Scientist: This site on the beta-lactamase from Enterobacterales mixes greasy methionines with tyrosines and charged side chains. How can a helical minibinder cover the nonpolar patches while giving the polar groups partners to replace water?

The target sequence is: MKVLIPATLAALALTLSGCSTYHRFVDYFSSSSSATPYAQQAELDQHIKGCESQHGEACLAAGTMYEMRGSNYYSQALRYYQLGTGLKQPAAYSALGHMFENGYAVPQDLTRARELYQQGADLGDATSYLYLSNLYRYGRGVDKNLPKARQYATLACKKGNIMACSARR

The starting binder is: MKKLTKEDMLELLELAEKVAEKAEKRGKPELGAEFDSKFVRFLVLTLSFEIQFSAEDVNRMKAMLREFLKEDEEEQ

Backbone model:
């Protein structure tokens, strides 16, 4: 059983590679067909209902399912992440911030992304700390600051994001 | 099929960092940073949904990243 690669990865491969690598990447993943969790409408409908009932975790889940469906659904992902932040769901802040960082359904806004990541971090979201670390690692919307990037990665690792526990972060 | 191992995830992250470094060398530091950001998001989402991969899919992802890293060495 194959799992579809999210459209965000395929689109990024477009921007970084020559024609031959791009075509091979697209050919391998665009022929995939699968019943994936994010494609199941009954599960999405359940999360939408939960979000309408003011459950922030359901808003996050709905937004994540829309994001995984691809760029055609980024407007819906954005809306549900915004609802999640209104309900103080911590991971909704990092999800929404990532949309602003990369201009998904909104113009790119690195200042807004950093503010959202900081709010998520203040609520204990480990992924928000990882995204802050990356902003300082590359100087995106802030001055590049590798010691600060490592400090944020250490916090993300401590808070449970195992990707941030890499020595190279 | 199984979830990404910690070992596979760390290797994929290392490859993604090398891709970002190569884009920076090509004078495209913002594209490199964007790639790393989007690749990290991809992994966050796969963990959130506990998405499982075959060994073939994992090896293919690594191979595509490695092939990108080699591409300039084969061009004129």
């Amino acid at each position: 059983m194959k799992v579809l690669i999210p459209a965000t990865l395929a689109a990024l491969a477009l921007t970084l590679s020559g024609c031959s690598t791009y075509h091979r990447f697209v050919d391998y993943f665009s022929s995939s067909s699968s019943a994936t969790p994010y494609a199941q409408q009954a599960e999405l409908d359940q999360h939408i209902k939960g979000c309408e009932s003011q459950h922030g975790e359901a808003c996050l889940a709905a937004g994540t399912m829309y994001e995984m469906r691809g760029s055609n659904y980024y407007s819906q992902a954005l809306r549900y992440y915004q609802l999640g932040t209104g309900l103080k769901q911590p991971a909704a802040y990092s999800a929404l911030g990532h949309m602003f960082e990369n201009g998904y359904a909104v113009p790119q806004d690195l200042t807004r992304a950093r503010e959202l990541y900081q709010q998520g971090a203040d609520l204990g979201d480990a992924t928000s700390y990882l995204y802050l670390s990356n902003l300082y690692r590359y100087g995106r919307g802030v001055d590049k600051n590798l010691p600060k990037a490592r400090q944020y990665a250490t916090l993300a690792c401590k808070k449970g994001n195992i990707m941030a526990c890499s020595a190279r972060r | 099929m199984k979830k990404l191992t910690k070992e596979d995830m760390l290797e994929l992250l290392e490859l993604a960092e090398k891709v970002a470094e190569k884009a920076e060398k090509r004078g495209k530091p913002e594209l490199g940073a964007e790639f790393d950001s989007k690749f990290v998001r991809f992994l966050v989402l796969t963990l959130s949904f506990e998405i499982q991969f075959s060994a073939e899919d994992v090896n293919r992802m690594k191979a595509m990243l490695r092939e990108f890293l080699k591409e300039d060495e084969e061009e004129q």

Colleague: It begins with its second helix making most of the contacts, helped by the first and third. The structures and binding effects here are all predictions, and may be mistaken.

Scientist: Is R26Q in the binder's first helix, with E34S in its second, bad news for binding?

Colleague: No, it's predicted to be good news, and this variant becomes the reference. E34 only grazes target N102 and R140, whereas the shorter S34 hydrogen-bonds to N102. Position 26 loses a faint contact with target L16. The pose also shifts, and binder E17 gains a salt bridge to target R137. Either substitution could be responsible.

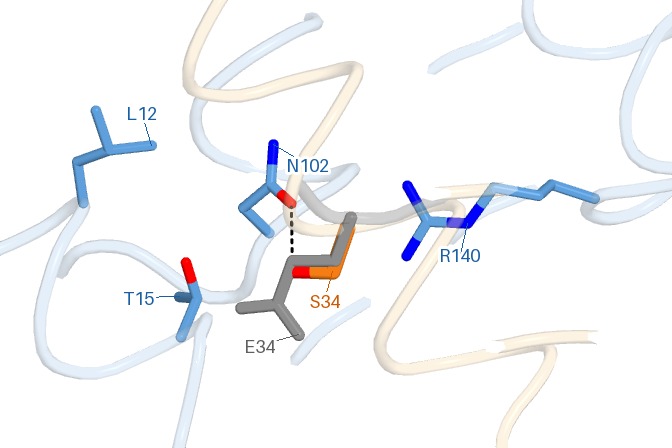
E34S near target N102 and R140, with the old side chain gray, the new one orange and target residues blue. Dashes in these pictures mark polar contacts in a single prediction; the text counts only contacts that most of the models share.

Scientist: Should L31E, with E67K in the third helix, be considered a gain-of-binding variant?

Colleague: No, predicted binding is about the same, so the reference stays. L31 rests against target T15 and E67 brushes target T21, while neither replacement holds a contact. Binder D57 also loses its hydrogen bond to target Y28. These contacts appear dispensable.

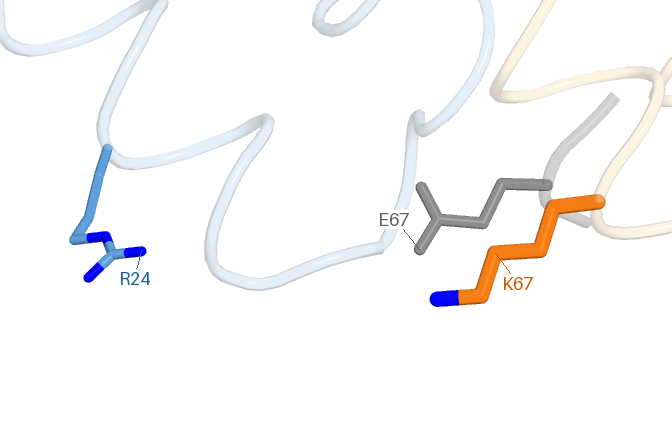
E67K shown with target R24.

Scientist: Good or bad for binding: M9L in the first helix with V40S in the second?

Colleague: Neither, by prediction, and the pair is dropped. Position 9 stays hydrophobic, trading target I162 for M163. V40 packs against target L130, but the small, polar serine only skims target N134, M163 and R169. As the pose moves, binder L31 meets target L16 and binder F42 leaves target L9, so gains and losses may cancel.

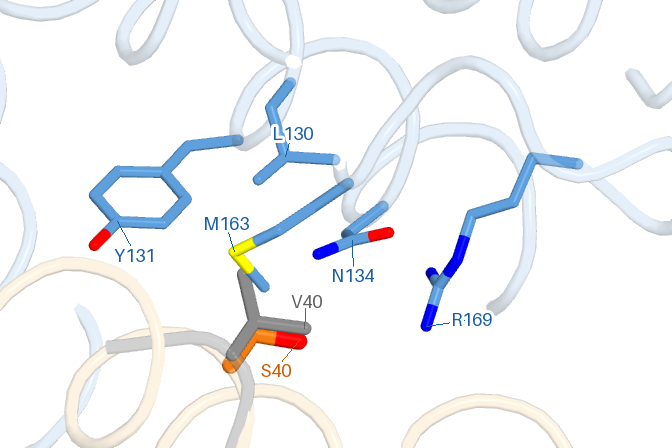
V40S among target L130, N134, M163 and R169.

Scientist: May I ask whether A33W in the second helix, with L65A in the third, is bad news?

Colleague: Yes, very bad news for predicted binding, with no reliable placement of the binder. A33 nestles against target Y138 and R140, where tryptophan may not fit. L65 has no lasting target contact, though trimming it could weaken the binder's own fold.

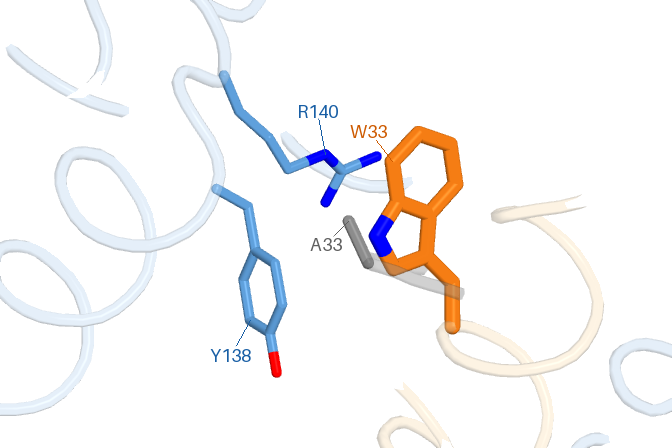
A33W laid onto the reference pose beside target Y138 and R140.

Scientist: Does M1Q at the binder's tip, with F68R in the third helix, gain binding?

Colleague: No, the computed effect is neutral, and the reference stands. Neither residue at position 1 engages the target steadily. F68 lightly touches target L16 and T21, and arginine just reaches target T15 in a shifted pose. Binder F35 and D57 lose contacts at little apparent cost.

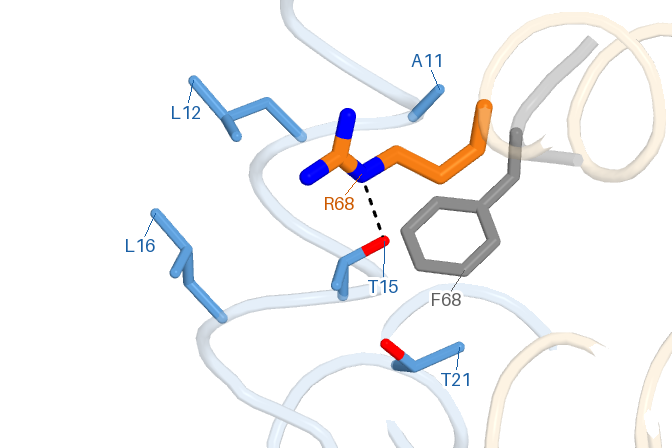
F68R near target T15, L16 and T21.

Scientist: Good or bad: F39L in the second helix with F68Y?

Colleague: Bad, in the prediction. L39 and Y68 pack against target L12 and L16 respectively, which the phenylalanines hardly reach. However, binder R41 loses its hydrogen bond to target Y131, and binder M9 and V44 leave target I162 and T127. Those losses may outweigh the new packing.

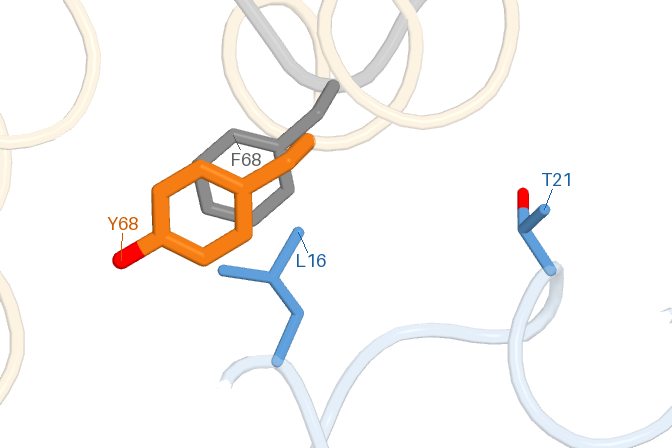
F68Y beside target L16 and T21.

Scientist: Is A33Y, with R60K in the third helix, bad news?

Colleague: Yes, predicted binding is far worse, and no convincing pose emerges. R60 lies against target Y28, and lysine at least keeps its charge. With another large aromatic replacing A33, I suspect crowding at target Y138 and R140, although neither variant isolates that position.

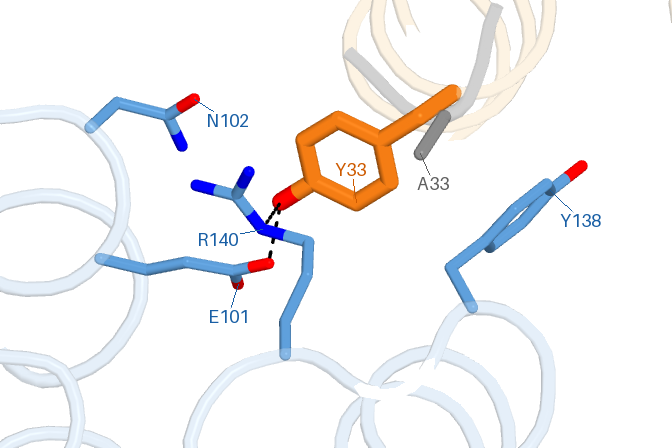
A33Y with target E101, N102, Y138 and R140.

Scientist: Should E17W in the first helix, with F42K in the second, count as a gain?

Colleague: No, it's expected to lose binding heavily, leaving the pose uncertain. In the reference, E17 pairs with target R137 and F42 packs against target L9. Bulk at 17 or a charge in that greasy contact at 42 could each be costly.

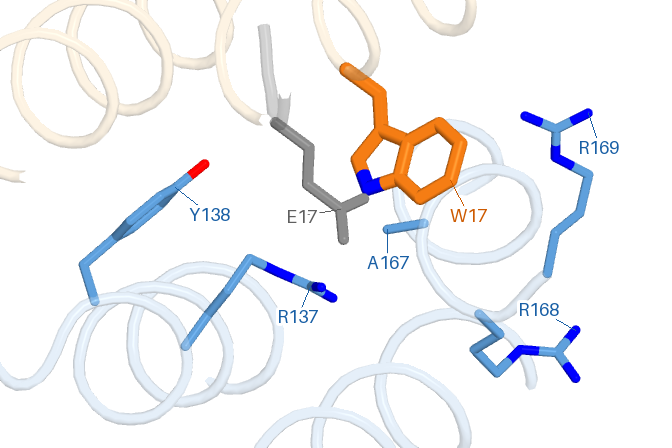
E17W near target R137, Y138 and R168.

Scientist: Good or bad for binding: L31N with F42M, both in the second helix?

Colleague: Very bad, as modelled, with no dependable pose. L31 contacts target T15, but glutamate there is tolerated in the earlier pair. That points tentatively to F42, whose rigid ring may offer packing against target L9 that flexible methionine cannot.

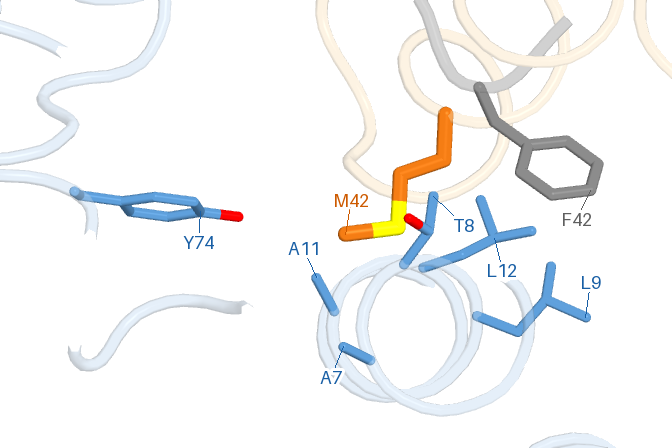
F42M laid onto the reference pose near target L9 and L12.

Scientist: Is it bad news to combine E21V in the first helix with S37A in the second?

Colleague: Yes, the predicted loss is large, and the binder has no clear placement. E21 lacks a steady target partner, but S37 hydrogen-bonds to target H98, E101 and N102, with a backbone bond to H98 too. Alanine removes the hydroxyl from that network, the likelier cause.

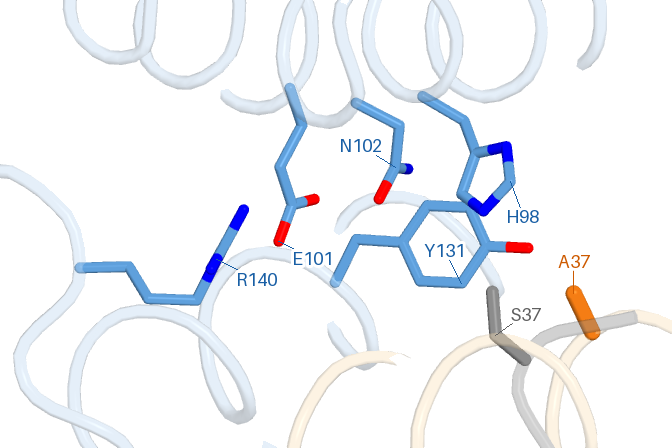
S37A among target H98, E101 and N102.

Scientist: Is F49N in the second helix, with R60Q, a gain-of-binding variant?

Colleague: No, computed binding falls sharply, without a trustworthy pose. F49 covers target T64, M65 and M68, a largely nonpolar patch that should suit a ring better than a small amide. Disturbing R60's contact with target Y28 may contribute.

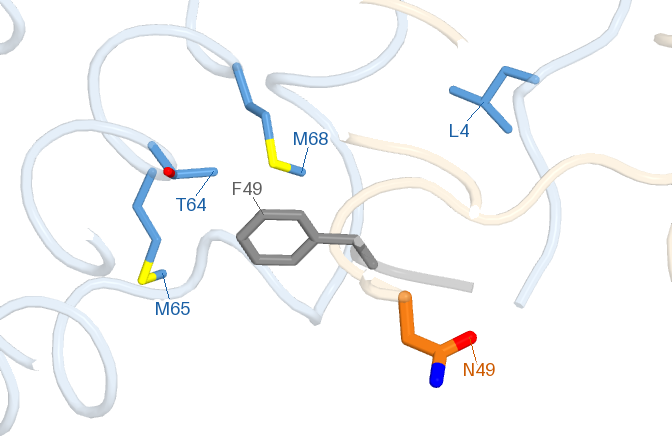
F49N beside target T64, M65 and M68.

Scientist: Good or bad: E21D with R41Y, midway along the second helix?

Colleague: Very bad, by prediction, and the pose is unresolved. R41 forms a salt bridge with target E67, hydrogen-bonds to target Y81 and Y131, and lies against target A95 and H98. Tyrosine lacks its charge and spread of donors, which probably matters more than shortening the unengaged E21.

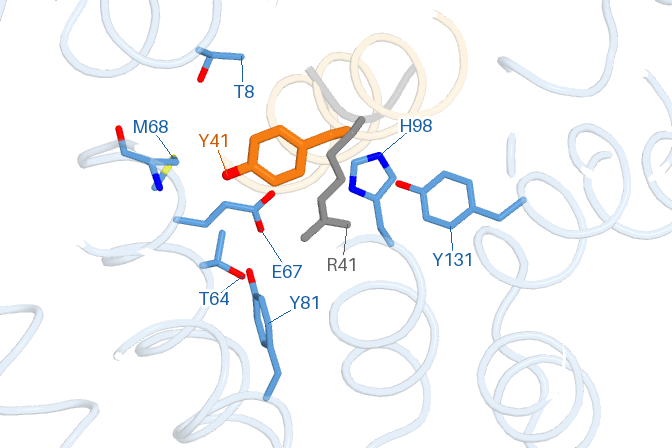
R41Y laid onto the reference pose among target E67, Y81, H98 and Y131.

Scientist: I'd like to ask whether V44E in the second helix, with M64K in the third, is bad news.

Colleague: No, it's good news for predicted binding, and both enter the reference. E44 keeps valine's packing against target T127 and M163 while adding hydrogen bonds to target T127 and Y131. K64 gives up methionine's contacts with target R24 and F25, and the pose shifts, moving binder V40 from target L130 to M163. A carboxylate meeting hydroxyls plausibly explains the gain, though the pair isn't separated.

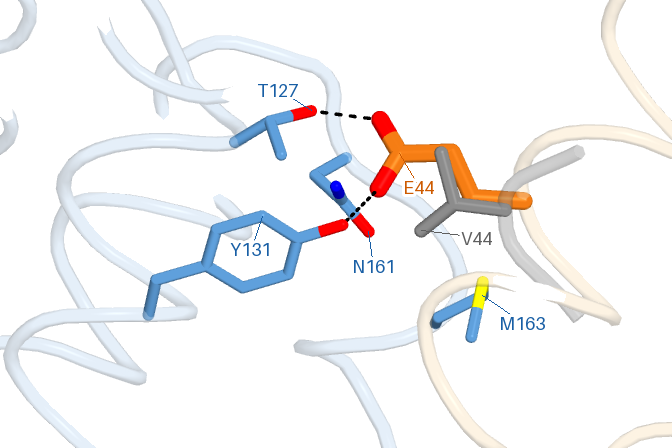
V44E beside target T127, Y131 and M163.

Scientist: Should F35I with E44L, both in the second helix, be considered a gain?

Colleague: No, a large loss is predicted, with no credible pose. Leucine cannot make E44's hydrogen bonds, and isoleucine replaces a ring resting on target L12 and L16. Since valine at 44 supports a pose, lost polarity alone seems insufficient. Leucine's shape or the missing ring may matter.

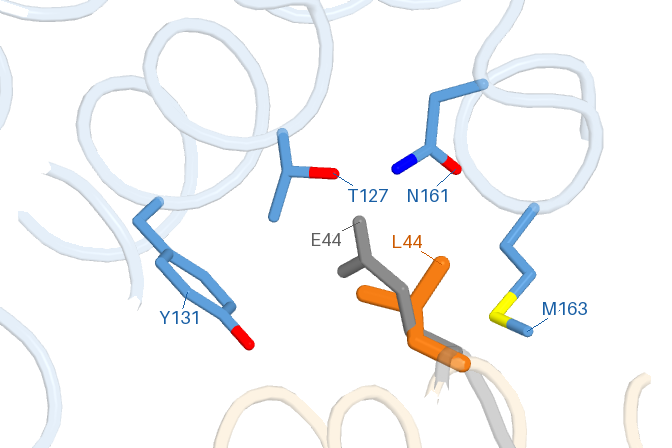
E44L with target T127, Y131 and M163.

Scientist: Good or bad for binding: A20I in the first helix with R41N?

Colleague: Very bad, as computed. Position 20 packs against target Y138 either way. N41 still touches target H98 and hydrogen-bonds to target E67, but the salt bridge and bonds to target Y81 and Y131 vanish. In the altered pose, binder K6 and E17 gain contacts while E24, K38 and L47 lose some. Arginine's reach and charge again look important.

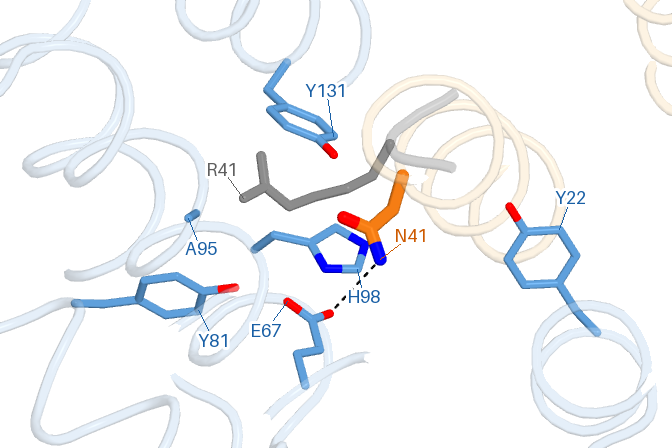
R41N among target E67, Y81, H98 and Y131.

Scientist: Is A20V, with E30I in the second helix, bad news?

Colleague: Yes, expected binding is far worse, and no pose is well supported. Isoleucine cannot keep E30's salt bridge to target R140, and valine adds bulk where A20 meets target Y138. Either could hurt, and both variants with a branched residue at 20 fare poorly.

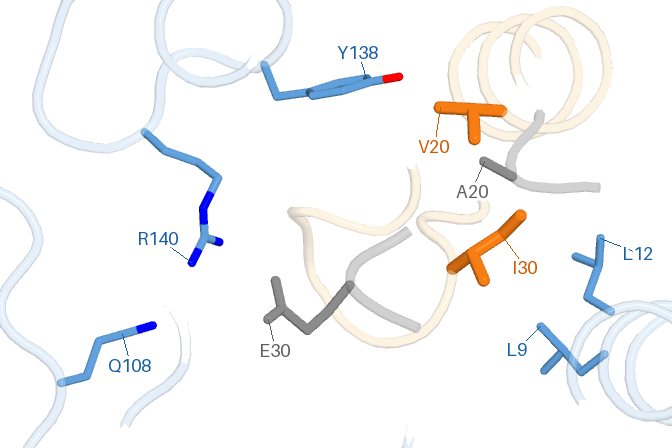
A20V and E30I near target Y138 and R140.

Scientist: Does E14D with E17L, both in the first helix, gain binding?

Colleague: Yes, it's predicted to gain, and becomes the reference. The pose shifts, and D14 grazes target A167, whereas E14 has no steady partner. L17 exchanges salt bridges with target R137 and R168 for packing against R168. Leucine may suit arginine's hydrocarbon stem, but the contacts don't clearly explain the improvement.

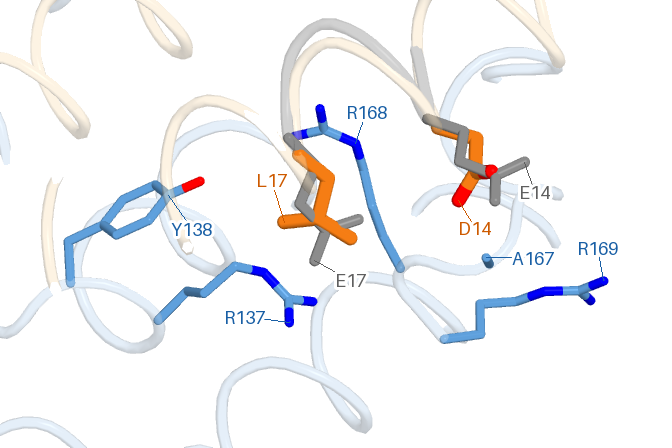
E17L and E14D near target R137, A167 and R168.

Scientist: Which design comes out best overall?

Colleague: That one, carrying E14D, E17L, R26Q, E34S, V44E and M64K. It is predicted to bind far better than the start, with a confidently modelled interface.

Its sequence is: MKKLTKEDMLELLDLALKVAEKAEKQGKPELGASFDSKFVRFLELTLSFEIQFSAEDVNRMKAKLREFLKEDEEEQ

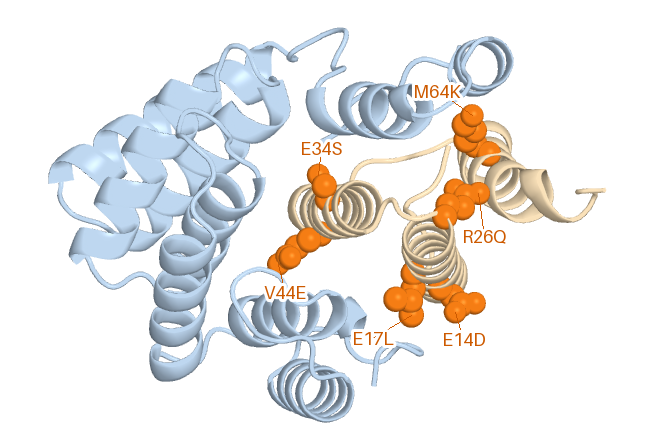
The final complex, with the target pale blue, the binder pale orange and side chains that differ from the start as orange spheres.

Scientist: So what does this target want from a binder?

Colleague: The predictions favor a polar center on the binder's second helix: serine at 37 for target H98, E101 and N102, arginine at 41 for target E67, Y81 and Y131, and glutamate at 44 for target T127. Around it, they favor phenylalanine at 49 over target M65 and M68, nonpolar side chains at 9, 13, 43 and 47 around target M163, leucine at 17 against target R168, and an acid at 30 for target R140.

They argue against enlarging the binder's alanines at 20 and 33, removing its rings at 35 and 42, or sacrificing central hydrogen bonds for packing elsewhere. Positions 1, 40 and 67 look more forgiving. Because the substitutions come in pairs, each preference for a single position remains an inference.